# Mutating a minibinder against a bacterial response regulator

The target is a bacterial response regulator.

Target sequence: MAEAKPRVLVVDDDPDLLDLVQRSLSAYGFDVQTHTSALGVSNIVRASEPDFVLIDVNFPALKGDKVVGLARQYAPPGTRFILYSASDEAKLRSLAIASGADGYISKSVQGAELAQKLNAMRLKPRPASPNRNPSPVES

Starting binder: MSDEEVVRRAARLFKKKAKTNPDIRFDYDQLFYEDENGNVYLKASDDSPKTFSDLTEREKRSHMRVFRQFLREYE

Structure prediction before any mutation:
């Protein structure tokens, strides 16, 4: 049987980035929803039950790493939370550990490479509980 | 509406809604700091209390997106 398109929620305050990611991931078979702030993300996750949440950590107003903890409580257990940021890798790893995110991806990763990383993660077995030792999504 | 008016209206409405909505309470506590005299400040990236004018341009844009969205949804 054909599977439904994987759903991705992308949260970032840069509307040009959101538009680029939405168009590119849609071209690679993802169903993409975008938001320009973390406000209300928990309700969106509850309603849409995405397979992936890509969320920027550099929200001075509503910090993405803090929102992951709250939003996960409302998500199905299979939803994967990925920090998607321009921050350096050491900072991203630290924030992913502190937030309980399932992994992290640099914003330098876009287009086909981003789609490939999400597809690779989708094919791996999902943990039964949040990942306490997240790693970069496989290159 | 001026940026200062947006900030004032958003702070007032956030505080009001936070009394009865725990998700809004969570967001309010992430966005605002109240001192013991009841003065309300914004939280900068490092959680230090600042006025809107003292925020960086990145912080100002981030707060304004949240505030304008909140006013559209709850006002």
């Amino acid at each position: 049987m054909a599977e439904a398109k994987p759903r991705v929620l992308v949260v970032d305050d840069d509307p040009d980035l959101l538009d680029l990611v939405q168009r590119s991931l849609s071209a690679y078979g993802f169903d993409v929803q975008t938001h320009t702030s973390a406000l209300g993300v928990s309700n969106i996750v509850r309603a849409s039950e995405p397979d992936f949440v890509l969320i920027d950590v550099n929200f001075p107003a509503l910090k993405g790493d803090k929102v992951v903890g709250l939003a996960r409580q409302y998500a199905p257990p299979g939803t994967r939370f990925i920090l998607y940021s321009a921050s350096d890798e050491a900072k991203l790893r630290s924030l992913a550990i502190a937030s309980g995110a399932d992994g992290y991806i640099s914003k330098s990763v876009q287009g086909a490479e981003l789609a490939q990383k999400l597809n690779a993660m989708r094919l791996k077995p999902r943990p039964a509980s949040p990942n306490r030792n997240p790693s970069p999504v496989e290159s | 509406m001026s940026d200062e008016e947006v900030v004032r209206r958003a702070a007032r409405l956030f505080k009001k809604k936070a009394k009865t909505n725990p998700d809004i309470r969570f967001d309010y506590d992430q966005l605002f700091y109240e001192d013991e005299n009841g003065n309300v400040y914004l939280k900068a990236s490092d959680d230090s209390p600042k006025t809107f004018s003292d925020l960086t341009e990145r912080e100002k844009r981030s707060h304004m997106r949240v505030f304008r969205q909140f006013l559209r949804e709850y006002e």

All structures and binding effects described here are computed predictions, and nothing has been measured.

## 1. L31F/R65F/F70L

In the starting binder, Leu31 on helix 2 rests against target Ala61 and Leu62. On helix 3, Arg65 hydrogen-bonds to the backbone of target Asp13, and Phe70 covers target Leu39.

The predicted effect is strongly negative, and no reliable binding mode emerges. Swapping leucine and phenylalanine preserves hydrophobicity but changes shape, which may spoil the fit.

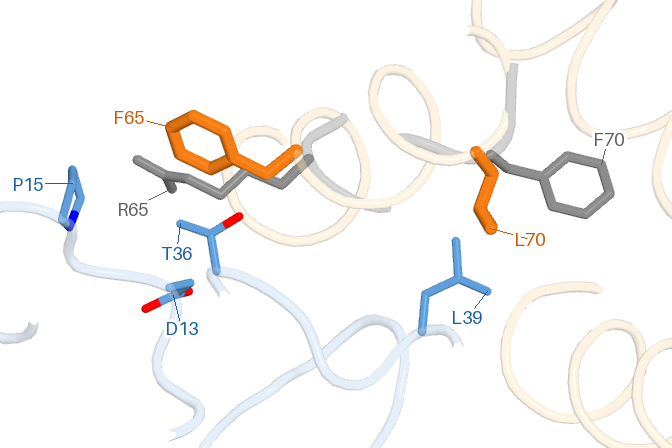
R65F and F70L, overlaid on the parent's pose, with old side chains gray, new ones orange, and target Asp13, Pro15, Thr36 and Leu39 blue. Throughout, dashed lines are the polar contacts of just the one model drawn; the discussion ignores those that don't recur across predictions.

## 2. Q30W/L31Y/R58Q/E73M

Binder Gln30 and Leu31 share target Leu62, Arg58 forms a salt bridge with target Asp13, and Glu73 has no lasting partner.

This candidate has a large negative predicted effect and cannot be placed with confidence. Two adjacent aromatics may be too bulky for this face of helix 2.

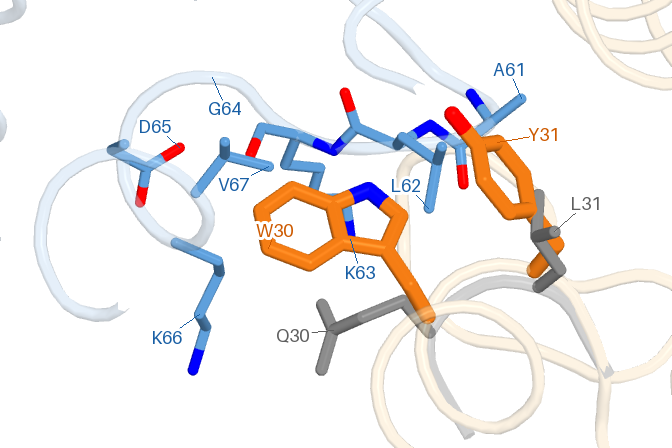
Q30W and L31Y, overlaid on the parent's pose, beside target Ala61 through Val67.

## 3. F26E/Q30M/S45A/H63F

Binder Phe26 lies against target Lys66 and Leu70, Gln30 against target Leu62, and His63 against target Ala61. Ser45, in a binder loop, makes a backbone hydrogen bond to target Lys63.

The predicted effect is negative, with an uncertain pose. F26E is a plausible culprit, since it puts a charge beside a leucine, but it is not tested alone.

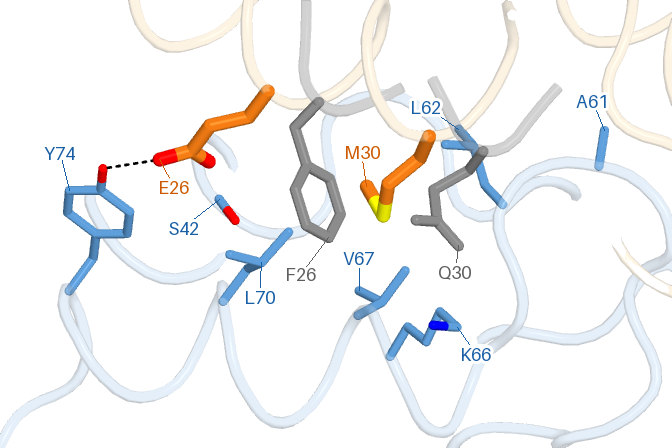
Q30M and F26E near target Leu62, Lys66, Val67 and Leu70.

## 4. F14L/E59M

Phe14, on binder helix 1, touches target Leu39, while Glu59 on helix 3 leans on target Pro60.

Together the mutations have a strongly negative predicted effect, leaving the complex poorly defined. Both new side chains could suit nonpolar partners, so the contacts do not explain the drop.

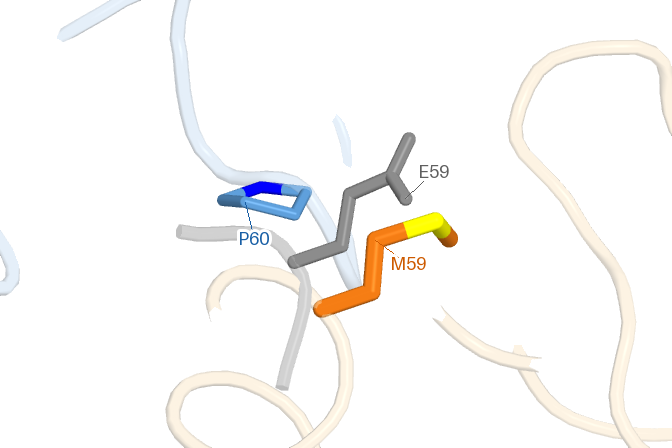
E59M beside target Pro60.

## 5. D27G/R65V/V66I/Q69V

Binder Asp27 and Val66 both contact target Leu62. Arg65 hydrogen-bonds to the target backbone at Asp13, and Gln69 to target Ser37 and the Leu39 backbone.

The predicted effect is again strongly negative, without a dependable pose. Valine cannot make those side-chain hydrogen bonds, and glycine and additional β-branched residues may destabilize the helices.

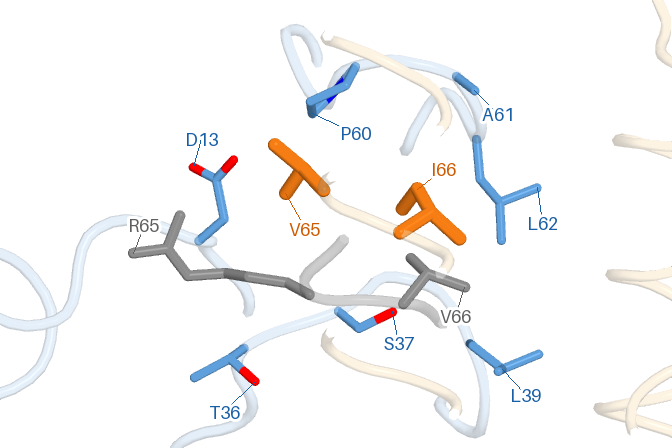
V66I and R65V near target Asp13, Ser37, Leu39 and Leu62.

## 6. D23L/A44P/R58K/E59R

Asp23 on binder helix 2 hydrogen-bonds to target Tyr74, and Ala44 on strand 2 grazes target Pro60 and Lys63. Binder Arg58 and Glu59 both meet that proline.

The result is a large negative predicted effect, with no clear docking geometry. Proline removes a backbone NH and could distort the strand, although any of the four mutations may contribute.

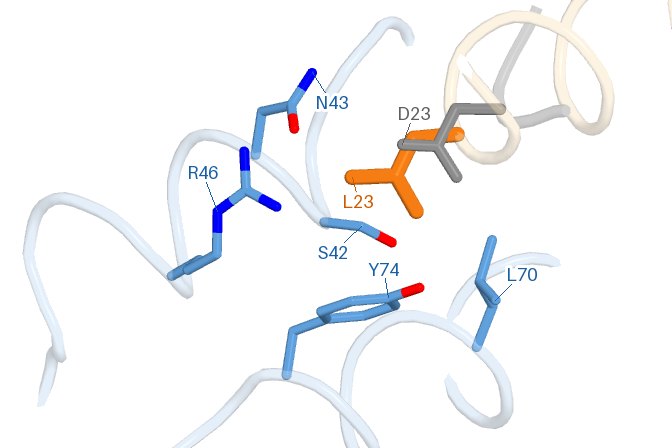
D23L near target Ser42, Asn43, Leu70 and Tyr74.

## 7. M1P/D23M/S45A/H63F

Binder Met1 makes no persistent contact. Asp23 hydrogen-bonds to target Tyr74, Ser45 bonds through its backbone to target Lys63, and His63 touches target Ala61.

The predicted effect is positive, and this candidate becomes the parent. Met23 trades the hydrogen bond for packing against target Ser42, Asn43 and Tyr74. Ala45 keeps the backbone bond and adds target Pro60, while Phe63 stays on target Ala61. Binder Pro1 remains free, and Arg65 loses its bond to target Asp13.

Broader nonpolar packing probably accounts for the gain. S45A and H63F also appear in candidate 3, so they do not guarantee an improvement.

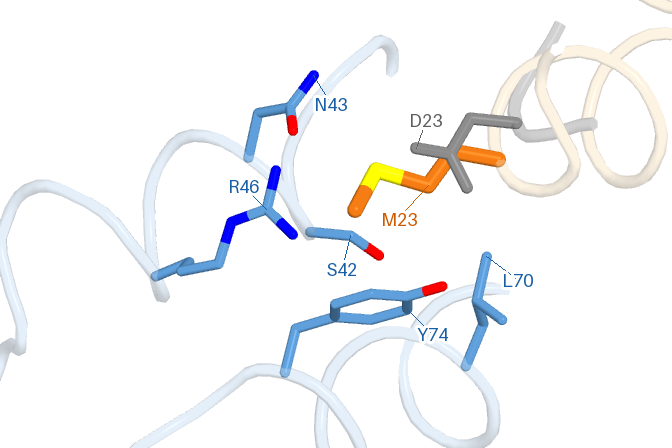
D23M near target Ser42, Asn43, Leu70 and Tyr74.

## 8. D27E/Q30M/R58H

In the new parent, Asp27 touches target Leu62, and Gln30 touches target Leu62 and Lys66. Arg58 rests on target Pro60 and hydrogen-bonds to the backbone of target Asn58.

With a positive predicted effect, all three mutations are carried forward. Glu27, one methylene longer, reaches the backbone of target Gly40 for a hydrogen bond while keeping its packing. Met30 spreads across target Leu62, Lys63, Lys66 and Val67, as a flexible hydrophobic chain can. His58 retains only the proline contact, suggesting that the benefit comes from helix 2.

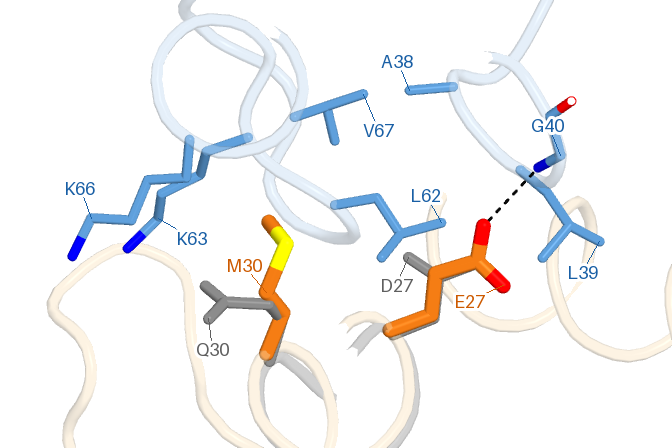
Q30M and D27E with target Gly40, Leu62, Lys63, Lys66 and Val67.

## 9. F14I/M23Q/D46Y/Q69E

Binder Phe14 and Gln69 contact target Leu39, and Gln69 also hydrogen-bonds to target Ser37. Met23 sits against target Ser42, Asn43 and Tyr74, while the binder's loop residue Asp46 has no regular partner.

The predicted effect is strongly negative, and the binder's placement becomes unreliable. A more polar residue at 23 and a new charge at 69 may both be costly to bury.

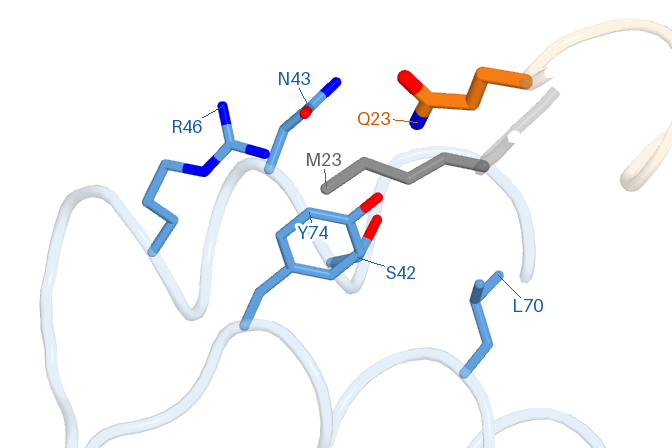
M23Q near target Ser42, Asn43 and Tyr74.

## 10. L31F/V66I

Binder Leu31 meets target Ala61 and Leu62, and Val66 meets target Leu39 and Leu62.

Conservative as they look, these mutations have a large negative predicted effect and yield no convincing pose. Both add volume around the same target leucine, where space may already be tight.

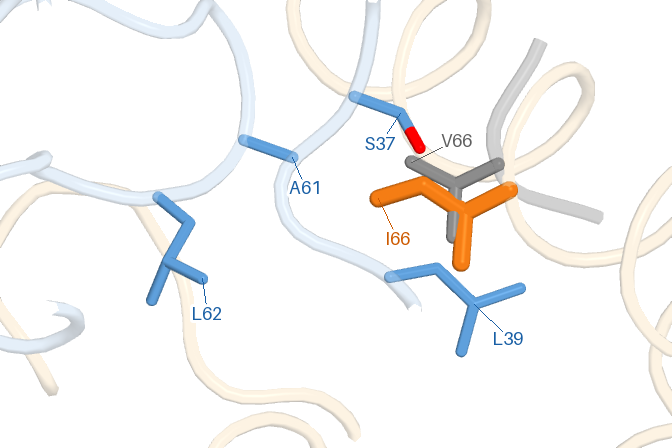
V66I among target Ser37, Leu39, Ala61 and Leu62.

## 11. M23L/R65T

The parent's Met23 contacts target Ser42, Asn43 and Tyr74, and its Arg65 now lies along target Thr36 and Ser37.

The predicted effect is essentially neutral, so the parent is kept. Leu23 exchanges target Asn43 for Leu70, and Thr65 holds only target Thr36. Another aliphatic side chain apparently serves at 23, and the arginine seems dispensable here.

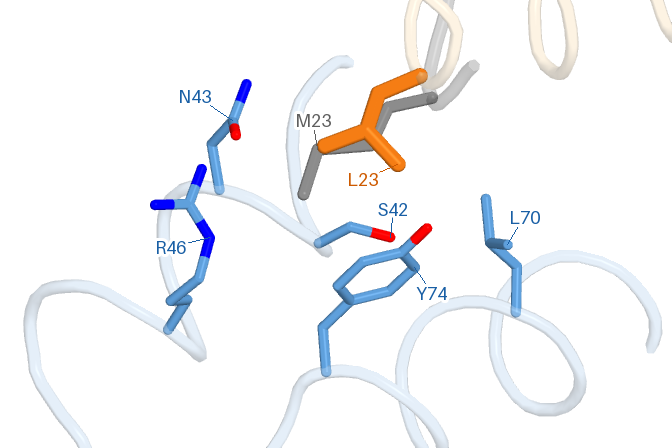
M23L near target Ser42, Asn43, Leu70 and Tyr74.

## 12. F14G/F26Y/S62N/F63L

Binder Phe14 touches target Leu39, Phe26 touches target Lys66 and Leu70, and Phe63 touches target Ala61. Ser62 sits against target Pro60 and hydrogen-bonds to the backbone of target Ala61.

A strongly negative predicted effect follows, with no trustworthy complex. Removing two rings may loosen the binder's own packing, and asparagine may not fit where serine does.

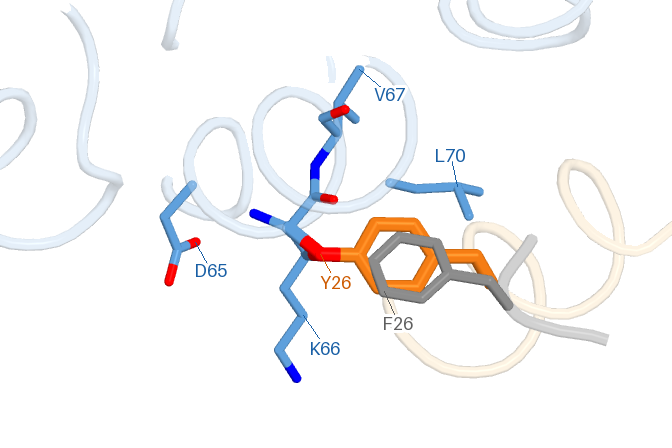
F26Y beside target Asp65, Lys66, Val67 and Leu70.

## 13. P22L/K43L/F63A

Binder Pro22 only brushes target Tyr74, as Lys43 does target Pro60, whereas Phe63 rests on target Ala61.

The predicted effect is strongly negative, and the binding mode is unresolved. Cutting Phe63 back to a methyl group could leave a cavity, though the other mutations might disturb the fold.

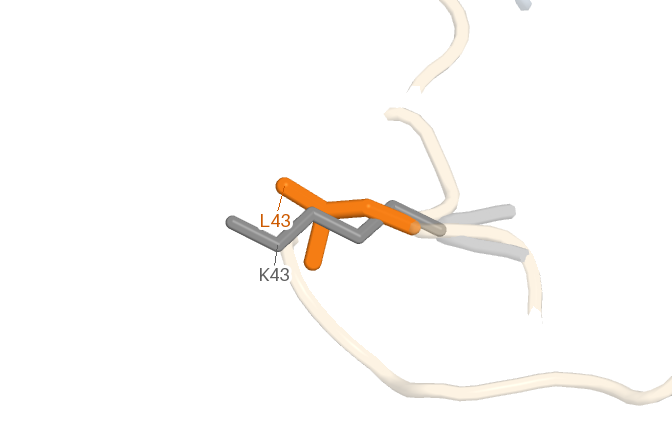
K43L, overlaid on the parent's pose, with no target residue near enough to draw.

## 14. L31F/H58Y

Both binder positions face one target loop, with Leu31 at its Ala61 and Leu62, and His58 at its Pro60.

For this pair the predicted effect is large and negative, and the pose is in doubt. Every candidate with an aromatic at 31 has fared badly, which suggests crowding, although that position never changes alone.

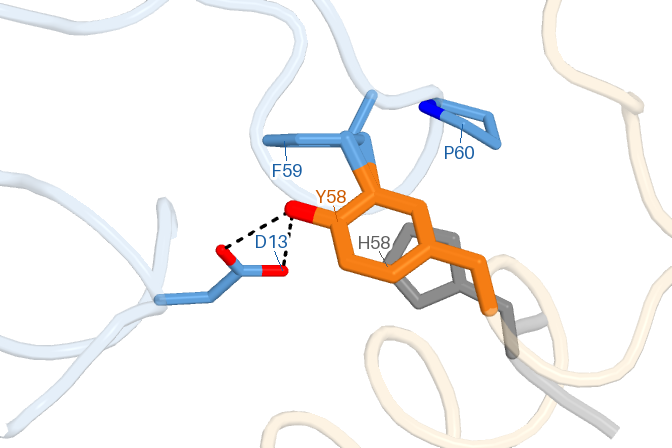
H58Y near target Asp13, Phe59 and Pro60.

## 15. F26V/D47T/S62R/F70L

Binder Phe26 covers target Lys66 and Leu70, and Phe70 covers target Leu39. Asp47 on strand 3 forms a salt bridge with target Lys63, and Ser62 bonds to the target backbone at Ala61.

The predicted effect is strongly negative, leaving no credible new contacts to inspect. Smaller hydrophobic residues, a missing negative charge and a long arginine against the target loop could each be responsible.

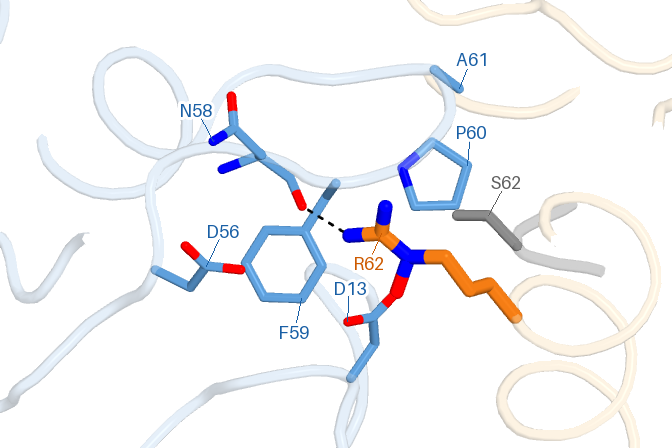
S62R near target Asp13, Asn58, Pro60 and Ala61.

## 16. E73L/E75Q

Neither Glu73, late in binder helix 3, nor the terminal Glu75 contacts the target consistently.

The predicted effect is positive, and both mutations are kept. Leu73 just grazes target Leu39, Gln75 stays free, and Gln69 gains a hydrogen bond to target Thr36. However, binder Phe14, Val66 and Gln69 lose their packing against target Leu39, so the contacts do not readily explain the gain. Removing two negative charges from the helix's C-terminal end may help.

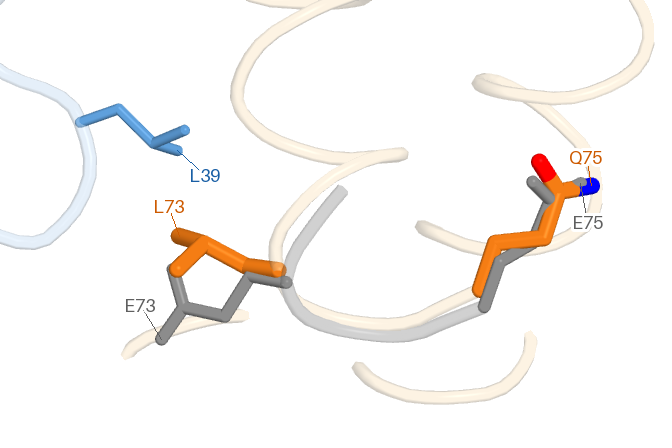
E73L and E75Q with target Leu39.

## The best design and what the target wants

Candidate 16 is the best overall, with a large positive predicted effect relative to the start. It carries M1P/D23M/D27E/Q30M/S45A/R58H/H63F/E73L/E75Q.

Final binder: PSDEEVVRRAARLFKKKAKTNPMIRFEYDMLFYEDENGNVYLKAADDSPKTFSDLTEHEKRSFMRVFRQFLRLYQ

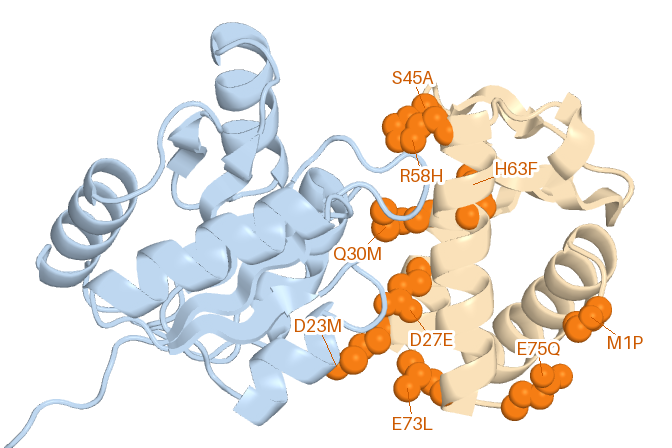
The final complex, with the target pale blue, the binder pale orange, and side chains that differ from the start as orange spheres.

The predictions favor a binder that encloses the target's Pro60–Lys63 loop and extends nonpolar packing toward its Leu39, Leu70 and Tyr74. Because the mutations come in groups, preferences at single positions are inferences.

On binder helix 2, they favor methionine or leucine at 23, phenylalanine at 26, methionine at 30 and leucine at 31, with a glutamate at 27 to reach the target backbone. Binder Ala45 and Asp47 hold target Lys63 through a backbone hydrogen bond and a salt bridge.

On helix 3, the favored pattern is a small hydrogen-bonding Ser62, a compact Val66, phenylalanines at 63 and 70, and a neutral Gln69 facing target Thr36 and Ser37, followed by a less acidic C-terminus. Binder His58 and Glu59 rest on target Pro60, and arginine appears unnecessary at 58 or 65.

The predictions argue against extra bulk at binder positions 31, 62 and 66, shrinking the phenylalanines at 14, 26, 63 and 70, and introducing glycine into the helices or proline into a strand.